A nanobody against a Paenibacillus phage tail terminator family protein

We begin with a nanobody of 112 residues that sits against a mostly helical patch of its target, a phage tail terminator family protein from Paenibacillus. Every structure and outcome here is computed, and none is measured.

The target sequence: MTLKDVVQSLAHVLTAGIPEVPVHTEKQPGETEESYLLVQLAKSEQSRELHRRYKRTHSLEVQFVPGGADSRVSTYDMAERLYELLADFGTGDGLMPGAALAAQWQEDGRLLVQLTFTQIVWSPAGEEIKMGKLRQEGELKDGV

The starting nanobody: EVQLVESGGGLVQAGGSLRLSCVASGITIGNRIMAWYRQPPGNERDWVATIGRSWTAYADSVKGRFTVSRDNAKNTLYLQMNSLEPEDTATYYCWDYRSQIWGQGTLVTVSS

Backbone model:
Amino acid sequence: MTLKDVVQSLAHVLTAGIPEVPVHTEKQPGETEESYLLVQLAKSEQSRELHRRYKRTHSLEVQFVPGGADSRVSTYDMAERLYELLADFGTGDGLMPGAALAAQWQEDGRLLVQLTFTQIVWSPAGEEIKMGKLRQEGELKDGV
Amino acid sequence: EVQLVESGGGLVQAGGSLRLSCVASGITIGNRIMAWYRQPPGNERDWVATIGRSWTAYADSVKGRFTVSRDNAKNTLYLQMNSLEPEDTATYYCWDYRSQIWGQGTLVTVSS
């Protein structure tokens, strides 16, 4: 599952669960009168666990940008909806614990919900062996 | 297996009321996000209302006339439709967010 797939998966979940609010994956130009949700990947880290197994930790952001008709109170309601909707995001078949969720309010009235979750990724067999093996077999005179 | 079965549709005069039911089996609906959609003849499926644990949301076209609710003891989702208009004529579907399962639909016809 690529980084793009992760962002698109979250956008699809939001579209299905909050169908009255448009969902974007890129910042919208200028000001708009209608409320919208913005989904962005904020951070992605990858670390090697063992052999070909890698752990990816992703931080995604869901921003609710209230339009002129929405109030600060309506953003509290949206936060409750997002907590409920996204509680199981990233669990797969229940093999992962799911996303950690945090909500905070920006000075301009936006609601920001941060999601952090983990994915296990496997590298193709032999990829590391090819590079390491070639270096060792060729390193007979320079290494000393 | 998850099943959703809608009922309560029928023919009603404009200004009338109907209550739709969606009986769930294979899940407990209590805290789930569930919704009503409708498909007018010859058109795409439109969102009507959604209910979560502590909130509800409605399409602008039905706000103030329709109410979504549930009875956890009966494992049933409801849509109370008041002040019906001919434009409300559609097949109404129950949907469960978590399972992505739809019901088979119930036809509502509003005559002028």

Residues are numbered sequentially along each chain, not by an antibody convention. From the binder's CDR1, Ile33 rests on target Glu84 and Leu85. In CDR2, Trp55 lies against target Arg81 and hydrogen bonds to Glu84, and binder Arg53 makes a backbone hydrogen bond to that same glutamate. In CDR3, Trp95 meets target Ala16, while Tyr97 covers target Gly17 and Leu85. Those target residues are all helical, whereas the framework's Trp47 leans on a target loop at Pro19 and Glu20. Each variant is made from, and compared with, the best design so far, which we call the working design.

1. We change binder threonine 50 to leucine and glycine 52 to isoleucine, and predicted affinity falls sharply. In the working design, Thr50 has no steady contact and Gly52 only grazes target Glu84. The variant cannot be placed reliably on the target, so we have no new contacts to inspect. This part of CDR2 may lack room for the added bulk.

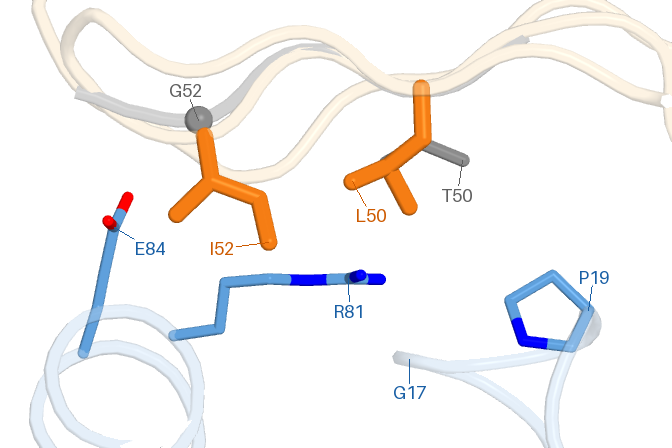
Glycine 52 to isoleucine and threonine 50 to leucine, overlaid on the earlier pose, with old side chains gray, new ones orange, and target Gly17, Pro19, Arg81 and Glu84 blue. Each close-up shows one of several predicted models, with close polar atoms joined by dashes; the description keeps to bonds found in a majority of the models.

2. With asparagine 31 to aspartate and tyrosine 97 to proline, the nanobody is predicted to bind far more weakly. Asn31 only brushes target Glu84, but Tyr97 covers target Gly17 and Leu85, and the variant has no dependable pose. Proline removes the aromatic ring and constrains the backbone, while aspartate brings negative charge near a glutamate. Either could be responsible.

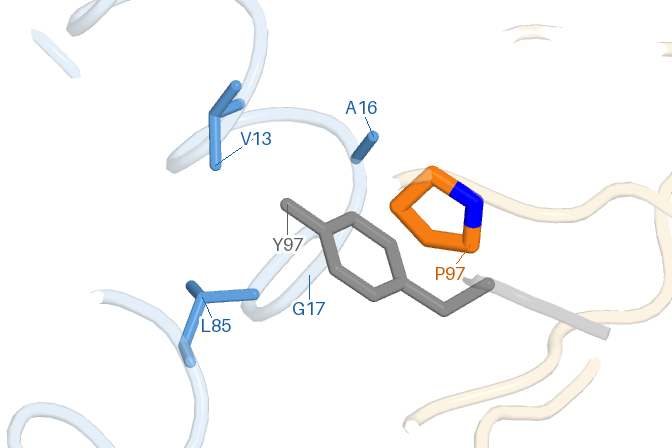
Tyrosine 97 to proline, beside target Val13, Ala16, Gly17 and Leu85.

3. Next come isoleucine 33 to leucine and tryptophan 55 to phenylalanine, a pair that is far inferior by the score. No convincing complex emerges. Phenylalanine lacks the ring NH that lets tryptophan donate a hydrogen bond to target Glu84, and leucine branches differently from the isoleucine resting on target Glu84 and Leu85. Even conservative replacements can change both bonding and shape.

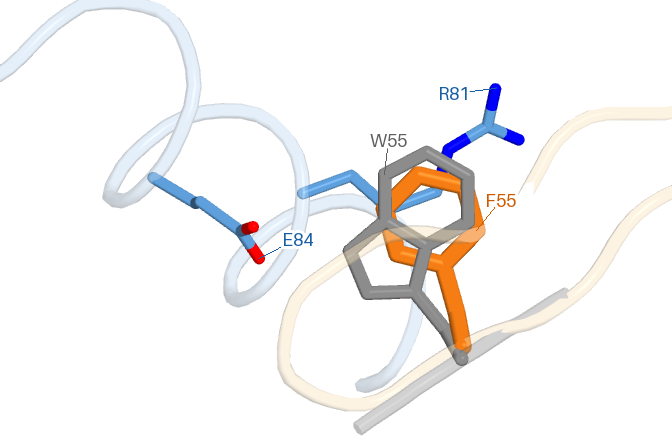
Tryptophan 55 to phenylalanine, overlaid on the earlier pose near target Arg81 and Glu84.

4. Changing isoleucine 33 to lysine and tryptophan 95 to tyrosine brings a large fall in predicted affinity. The original residues contact target Glu84 and Leu85, and target Ala16, respectively; where their replacements sit is uncertain. You might expect lysine to suit a glutamate, but its charge would also lie beside nonpolar Leu85, and the smaller tyrosine may cover Ala16 less well.

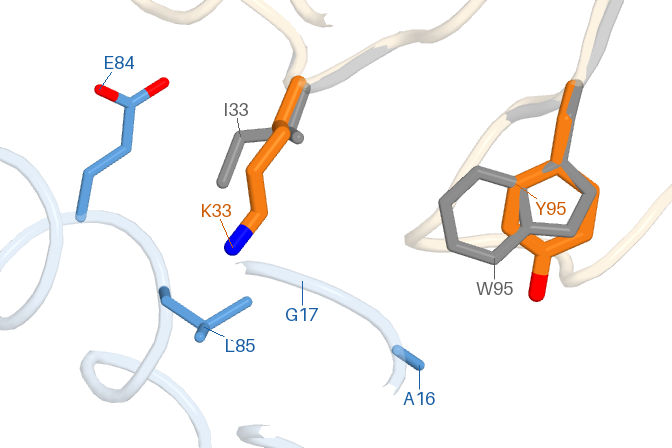
Isoleucine 33 to lysine and tryptophan 95 to tyrosine, overlaid on the earlier pose with target Ala16, Gly17, Glu84 and Leu85.

5. This variant takes alanine 57 to tryptophan and tyrosine 97 to tryptophan, and it is predicted to bind much more weakly. Ala57 just reaches target Glu20 and Arg81, while Tyr97 already lies against target Gly17 and Leu85. The larger rings could crowd either site, though without a reliable pose that remains an inference.

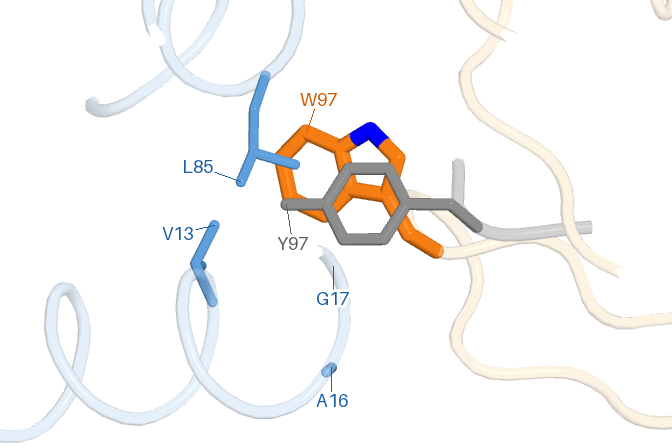
Tyrosine 97 to tryptophan, with target Val13, Ala16, Gly17 and Leu85.

6. Now we change arginine 53 to asparagine and tyrosine 97 to phenylalanine, and predicted affinity rises. Asn53 keeps the backbone hydrogen bond to target Glu84. Phe97 retains target Gly17 and Leu85 and adds Val13 and Ala16, suggesting that a ring without a hydroxyl suits this nonpolar patch better. Next door, binder Arg98 gains a salt bridge to target Asp88. We cannot divide the credit between the replacements, and both enter the working design.

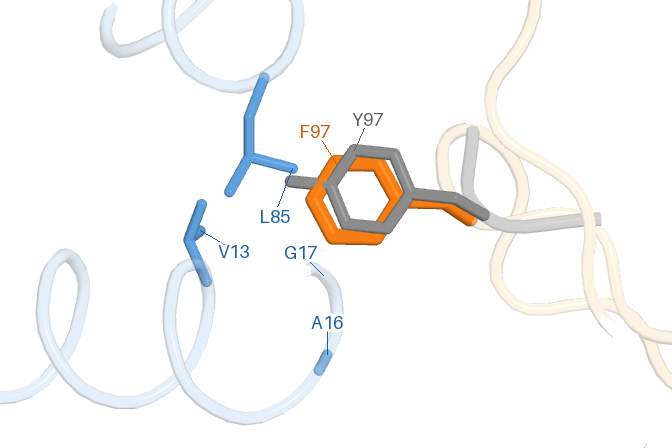
Tyrosine 97 to phenylalanine, among target Val13, Ala16, Gly17 and Leu85.

7. Isoleucine 33 to tyrosine, together with threonine 50 to valine, gives a variant far inferior by the score. Its position on the target is unresolved. Tyrosine may be too large for the place Ile33 occupies against target Glu84 and Leu85. Thr50, which now lightly touches target Gly17 and Pro19, loses a hydroxyl that could matter within the nanobody itself.

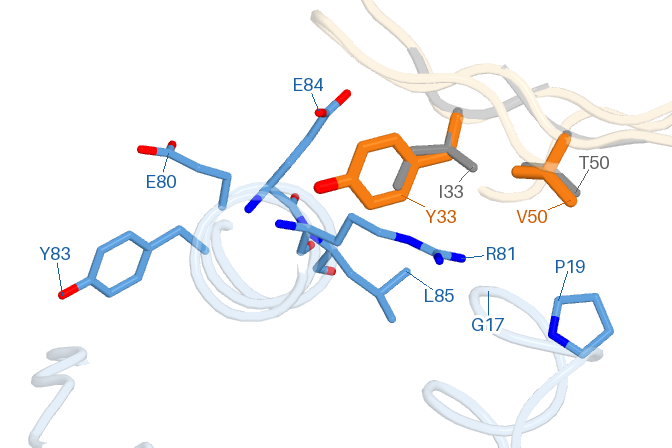
Isoleucine 33 to tyrosine and threonine 50 to valine, overlaid on the earlier pose near target Gly17, Pro19, Arg81, Glu84 and Leu85.

8. When we change threonine 50 to isoleucine and phenylalanine 97 to glutamate, predicted affinity falls steeply. Thr50 is marginal to the interface, but Phe97 covers target Val13, Ala16, Gly17 and Leu85. Burying a carboxylate there would mean stripping away its water without offering a countercharge. That is a plausible cost, although the variant gives us no trustworthy pose to check.

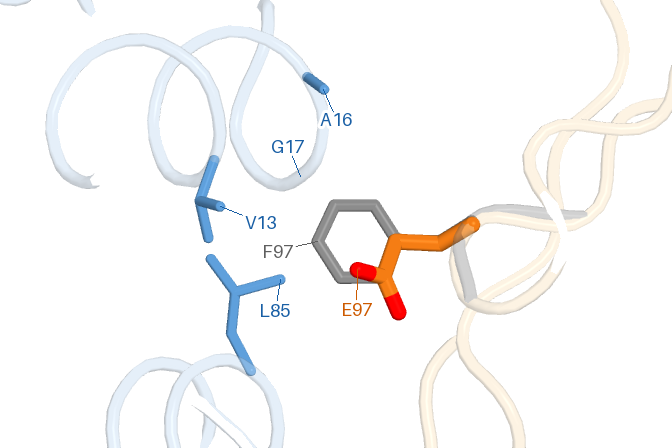
Phenylalanine 97 to glutamate, overlaid on the earlier pose beside target Val13, Ala16, Gly17 and Leu85.

9. The nanobody carrying glycine 52 to asparagine and serine 54 to glutamine is predicted to bind far more weakly. Both original residues are small and skim target Glu84, and the new contacts cannot be established. Longer side chains may disturb the CDR2 turn that presents binder Asn53 and Trp55 to that glutamate.

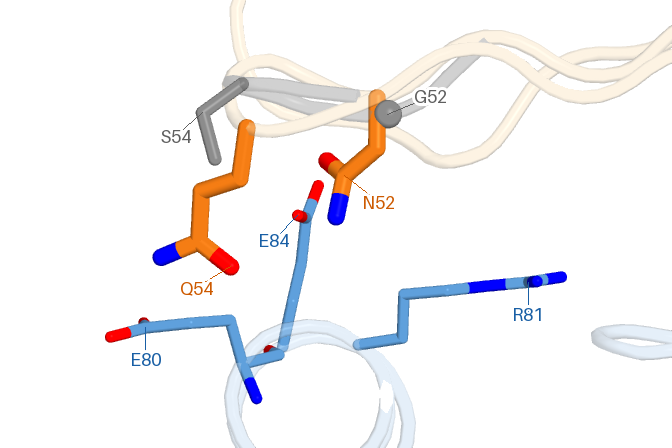
Serine 54 to glutamine and glycine 52 to asparagine, overlaid on the earlier pose with target Glu80, Arg81 and Glu84.

10. Here we have isoleucine 33 to threonine and serine 54 to glycine, and the result is greatly inferior by the score. The binder finds no well-defined placement. Threonine keeps isoleucine's branching but offers less nonpolar surface to target Glu84 and Leu85. Glycine removes a side chain at the edge of target Glu84 and may also loosen CDR2.

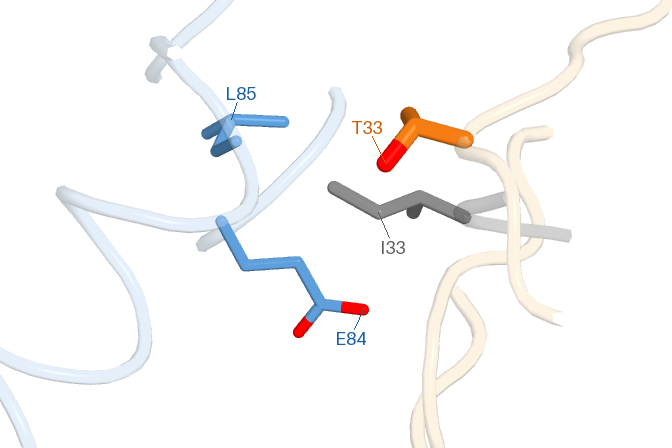
Isoleucine 33 to threonine, next to target Glu84 and Leu85.

11. We take isoleucine 33 to leucine and phenylalanine 97 to tyrosine, and predicted affinity falls a long way. The hydroxyl returns to a ring that faces target Val13, Ala16, Gly17 and Leu85, and the side chain on target Glu84 and Leu85 changes shape. No reliable pose results. Since the starting design sits on the target with Tyr97, suspicion leans toward Leu33, but this pair does not isolate it.

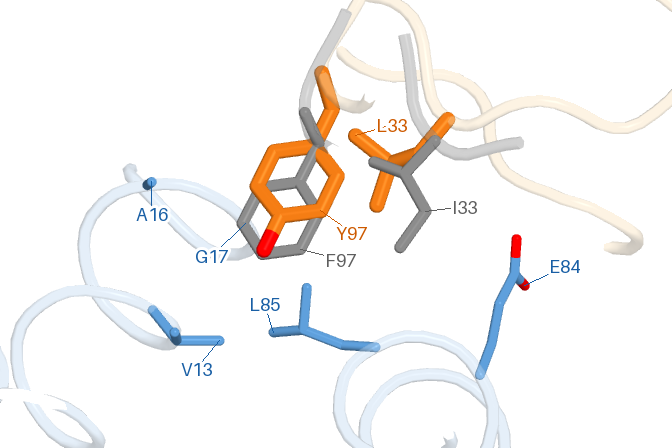
Phenylalanine 97 to tyrosine and isoleucine 33 to leucine, with target Val13, Ala16, Gly17, Glu84 and Leu85.

12. With alanine 57 to valine and phenylalanine 97 to leucine, the nanobody is predicted to bind more tightly. Where Ala57 only grazes target Glu20 and Arg81, Val57 settles against Glu20. Leu97 keeps target Ala16 and Leu85 while giving up Val13 and Gly17, so a design can improve even as one residue's reach shrinks. Valine may fill a small gap, leucine may fit more easily, or both. We carry both forward.

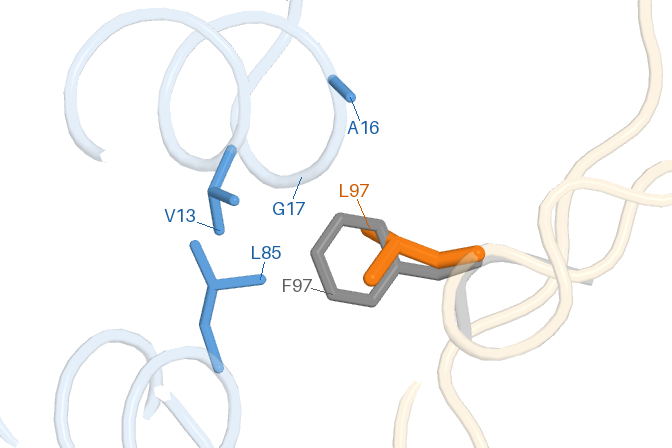
Phenylalanine 97 to leucine, beside target Val13, Ala16, Gly17 and Leu85.

13. Valine 57 to asparagine and arginine 98 to lysine make a variant far inferior by the score. Asn57 trades packing against target Glu20 for a hydrogen bond to it, and Lys98 preserves the salt bridge to target Asp88. These contacts do not explain so large a loss. Perhaps an exposed hydrogen bond, competing with water, is worth less than valine's packing, or lysine pairs less well than arginine.

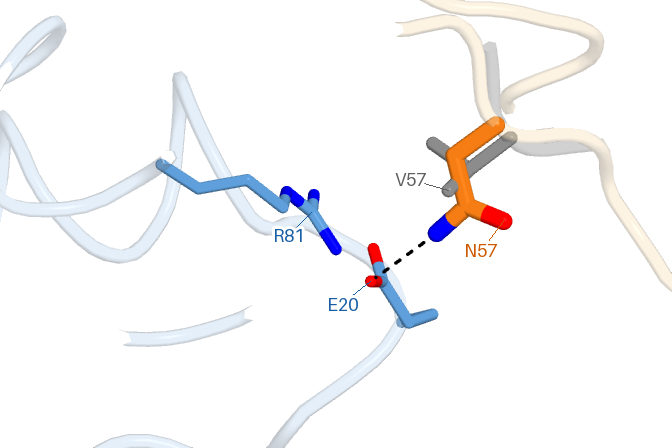
Valine 57 to asparagine, near target Glu20 and Arg81.

14. We change leucine 97 to valine and glutamine 100 to glutamate, and predicted affinity rises. Val97 stays on target Ala16 and exchanges Leu85 for Gly17. Gln100 has no steady partner, whereas Glu100 lies against target His12 and hydrogen bonds to it, as a carboxylate readily does with a histidine NH. Binder Val57 also gains contact with target Arg81. The new bond is an appealing explanation, but the replacements arrive together, and both join the working design.

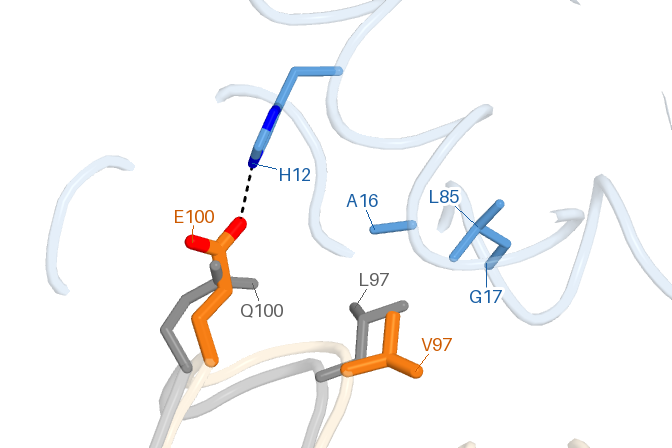
Leucine 97 to valine and glutamine 100 to glutamate, with target His12, Ala16, Gly17 and Leu85.

15. After isoleucine 33 to leucine and glutamate 100 to tryptophan, the design is predicted to bind much more weakly. Its placement becomes uncertain. Tryptophan removes the carboxylate that engages target His12, and leucine alters the fit against target Glu84 and Leu85. Leu33 has now accompanied large losses with three different partners, which suggests that isoleucine's particular shape matters.

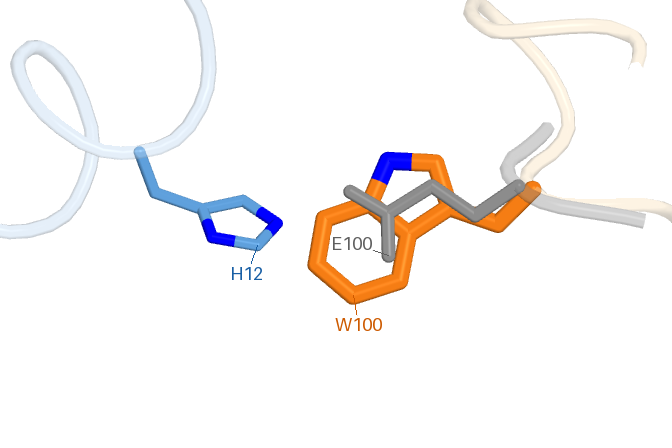
Glutamate 100 to tryptophan, overlaid on the earlier pose beside target His12.

16. Next are valine 57 to leucine and valine 97 to phenylalanine, and predicted affinity falls sharply. Val57 rests on target Glu20 and Arg81, and Val97 on target Ala16 and Gly17, but the variant yields no dependable arrangement. Phe97 belongs to an earlier working design, so the ring can be accommodated. Leu57 may be too long, or the interface may by now favor the smaller residue at 97.

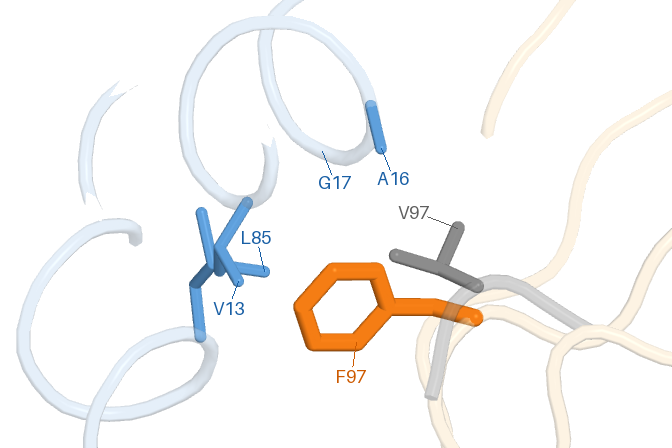
Valine 97 to phenylalanine, overlaid on the earlier pose with target Val13, Ala16, Gly17 and Leu85.

17. Changing tryptophan 55 to phenylalanine and glutamate 100 to glutamine leaves the variant inferior by the score. Phe55 still lies against target Arg81 but loses the hydrogen bond to Glu84, and Gln100 no longer holds target His12. Binder Ser54 picks up a hydrogen bond to target Glu84, which apparently does not make up for the combined losses.

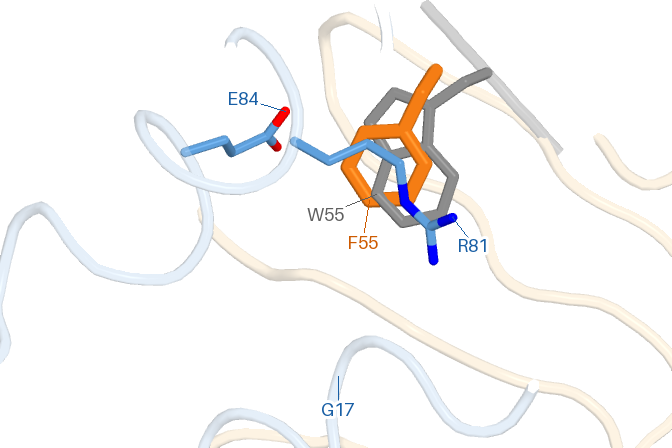
Tryptophan 55 to phenylalanine, near target Gly17, Arg81 and Glu84.

The best design overall is variant 14, which has a confidently predicted interface and is far superior to the start by the score. It carries arginine 53 to asparagine, alanine 57 to valine, tyrosine 97 to valine and glutamine 100 to glutamate.

Its sequence: EVQLVESGGGLVQAGGSLRLSCVASGITIGNRIMAWYRQPPGNERDWVATIGNSWTVYADSVKGRFTVSRDNAKNTLYLQMNSLEPEDTATYYCWDVRSEIWGQGTLVTVSS

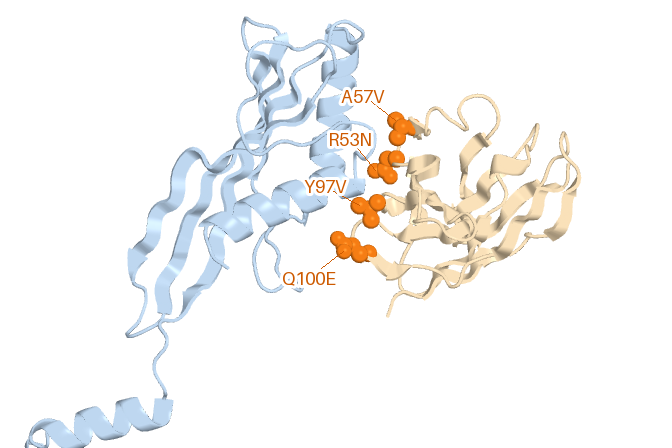
The whole final complex, with the target pale blue, the binder pale orange, and side chains that differ from the start as orange spheres.

So what does this target want from a binder? Around target Arg81, Glu84 and Leu85, the predictions favor isoleucine at binder position 33, a tryptophan at 55 that both packs and donates a hydrogen bond, and a backbone hydrogen bond at 53. Binder Trp47 covers the target loop at Pro19 and Glu20, with a compact valine at 57 against target Glu20 and Arg81. Over target Ala16 and Gly17, the favored arrangement is binder Trp95 with a modest nonpolar side chain at 97. Polar partners complete the interface: binder Arg98 for target Asp88, and binder Glu100 for target His12.

The predictions disfavor replacing binder Ile33 or Trp55, enlarging Gly52, changing Ser54, or making position 50 nonpolar. They also disfavor a larger or polar residue in place of Val57, and proline, glutamate or tryptophan at 97. Because every variant changes two residues, each of these preferences is an inference from pairs.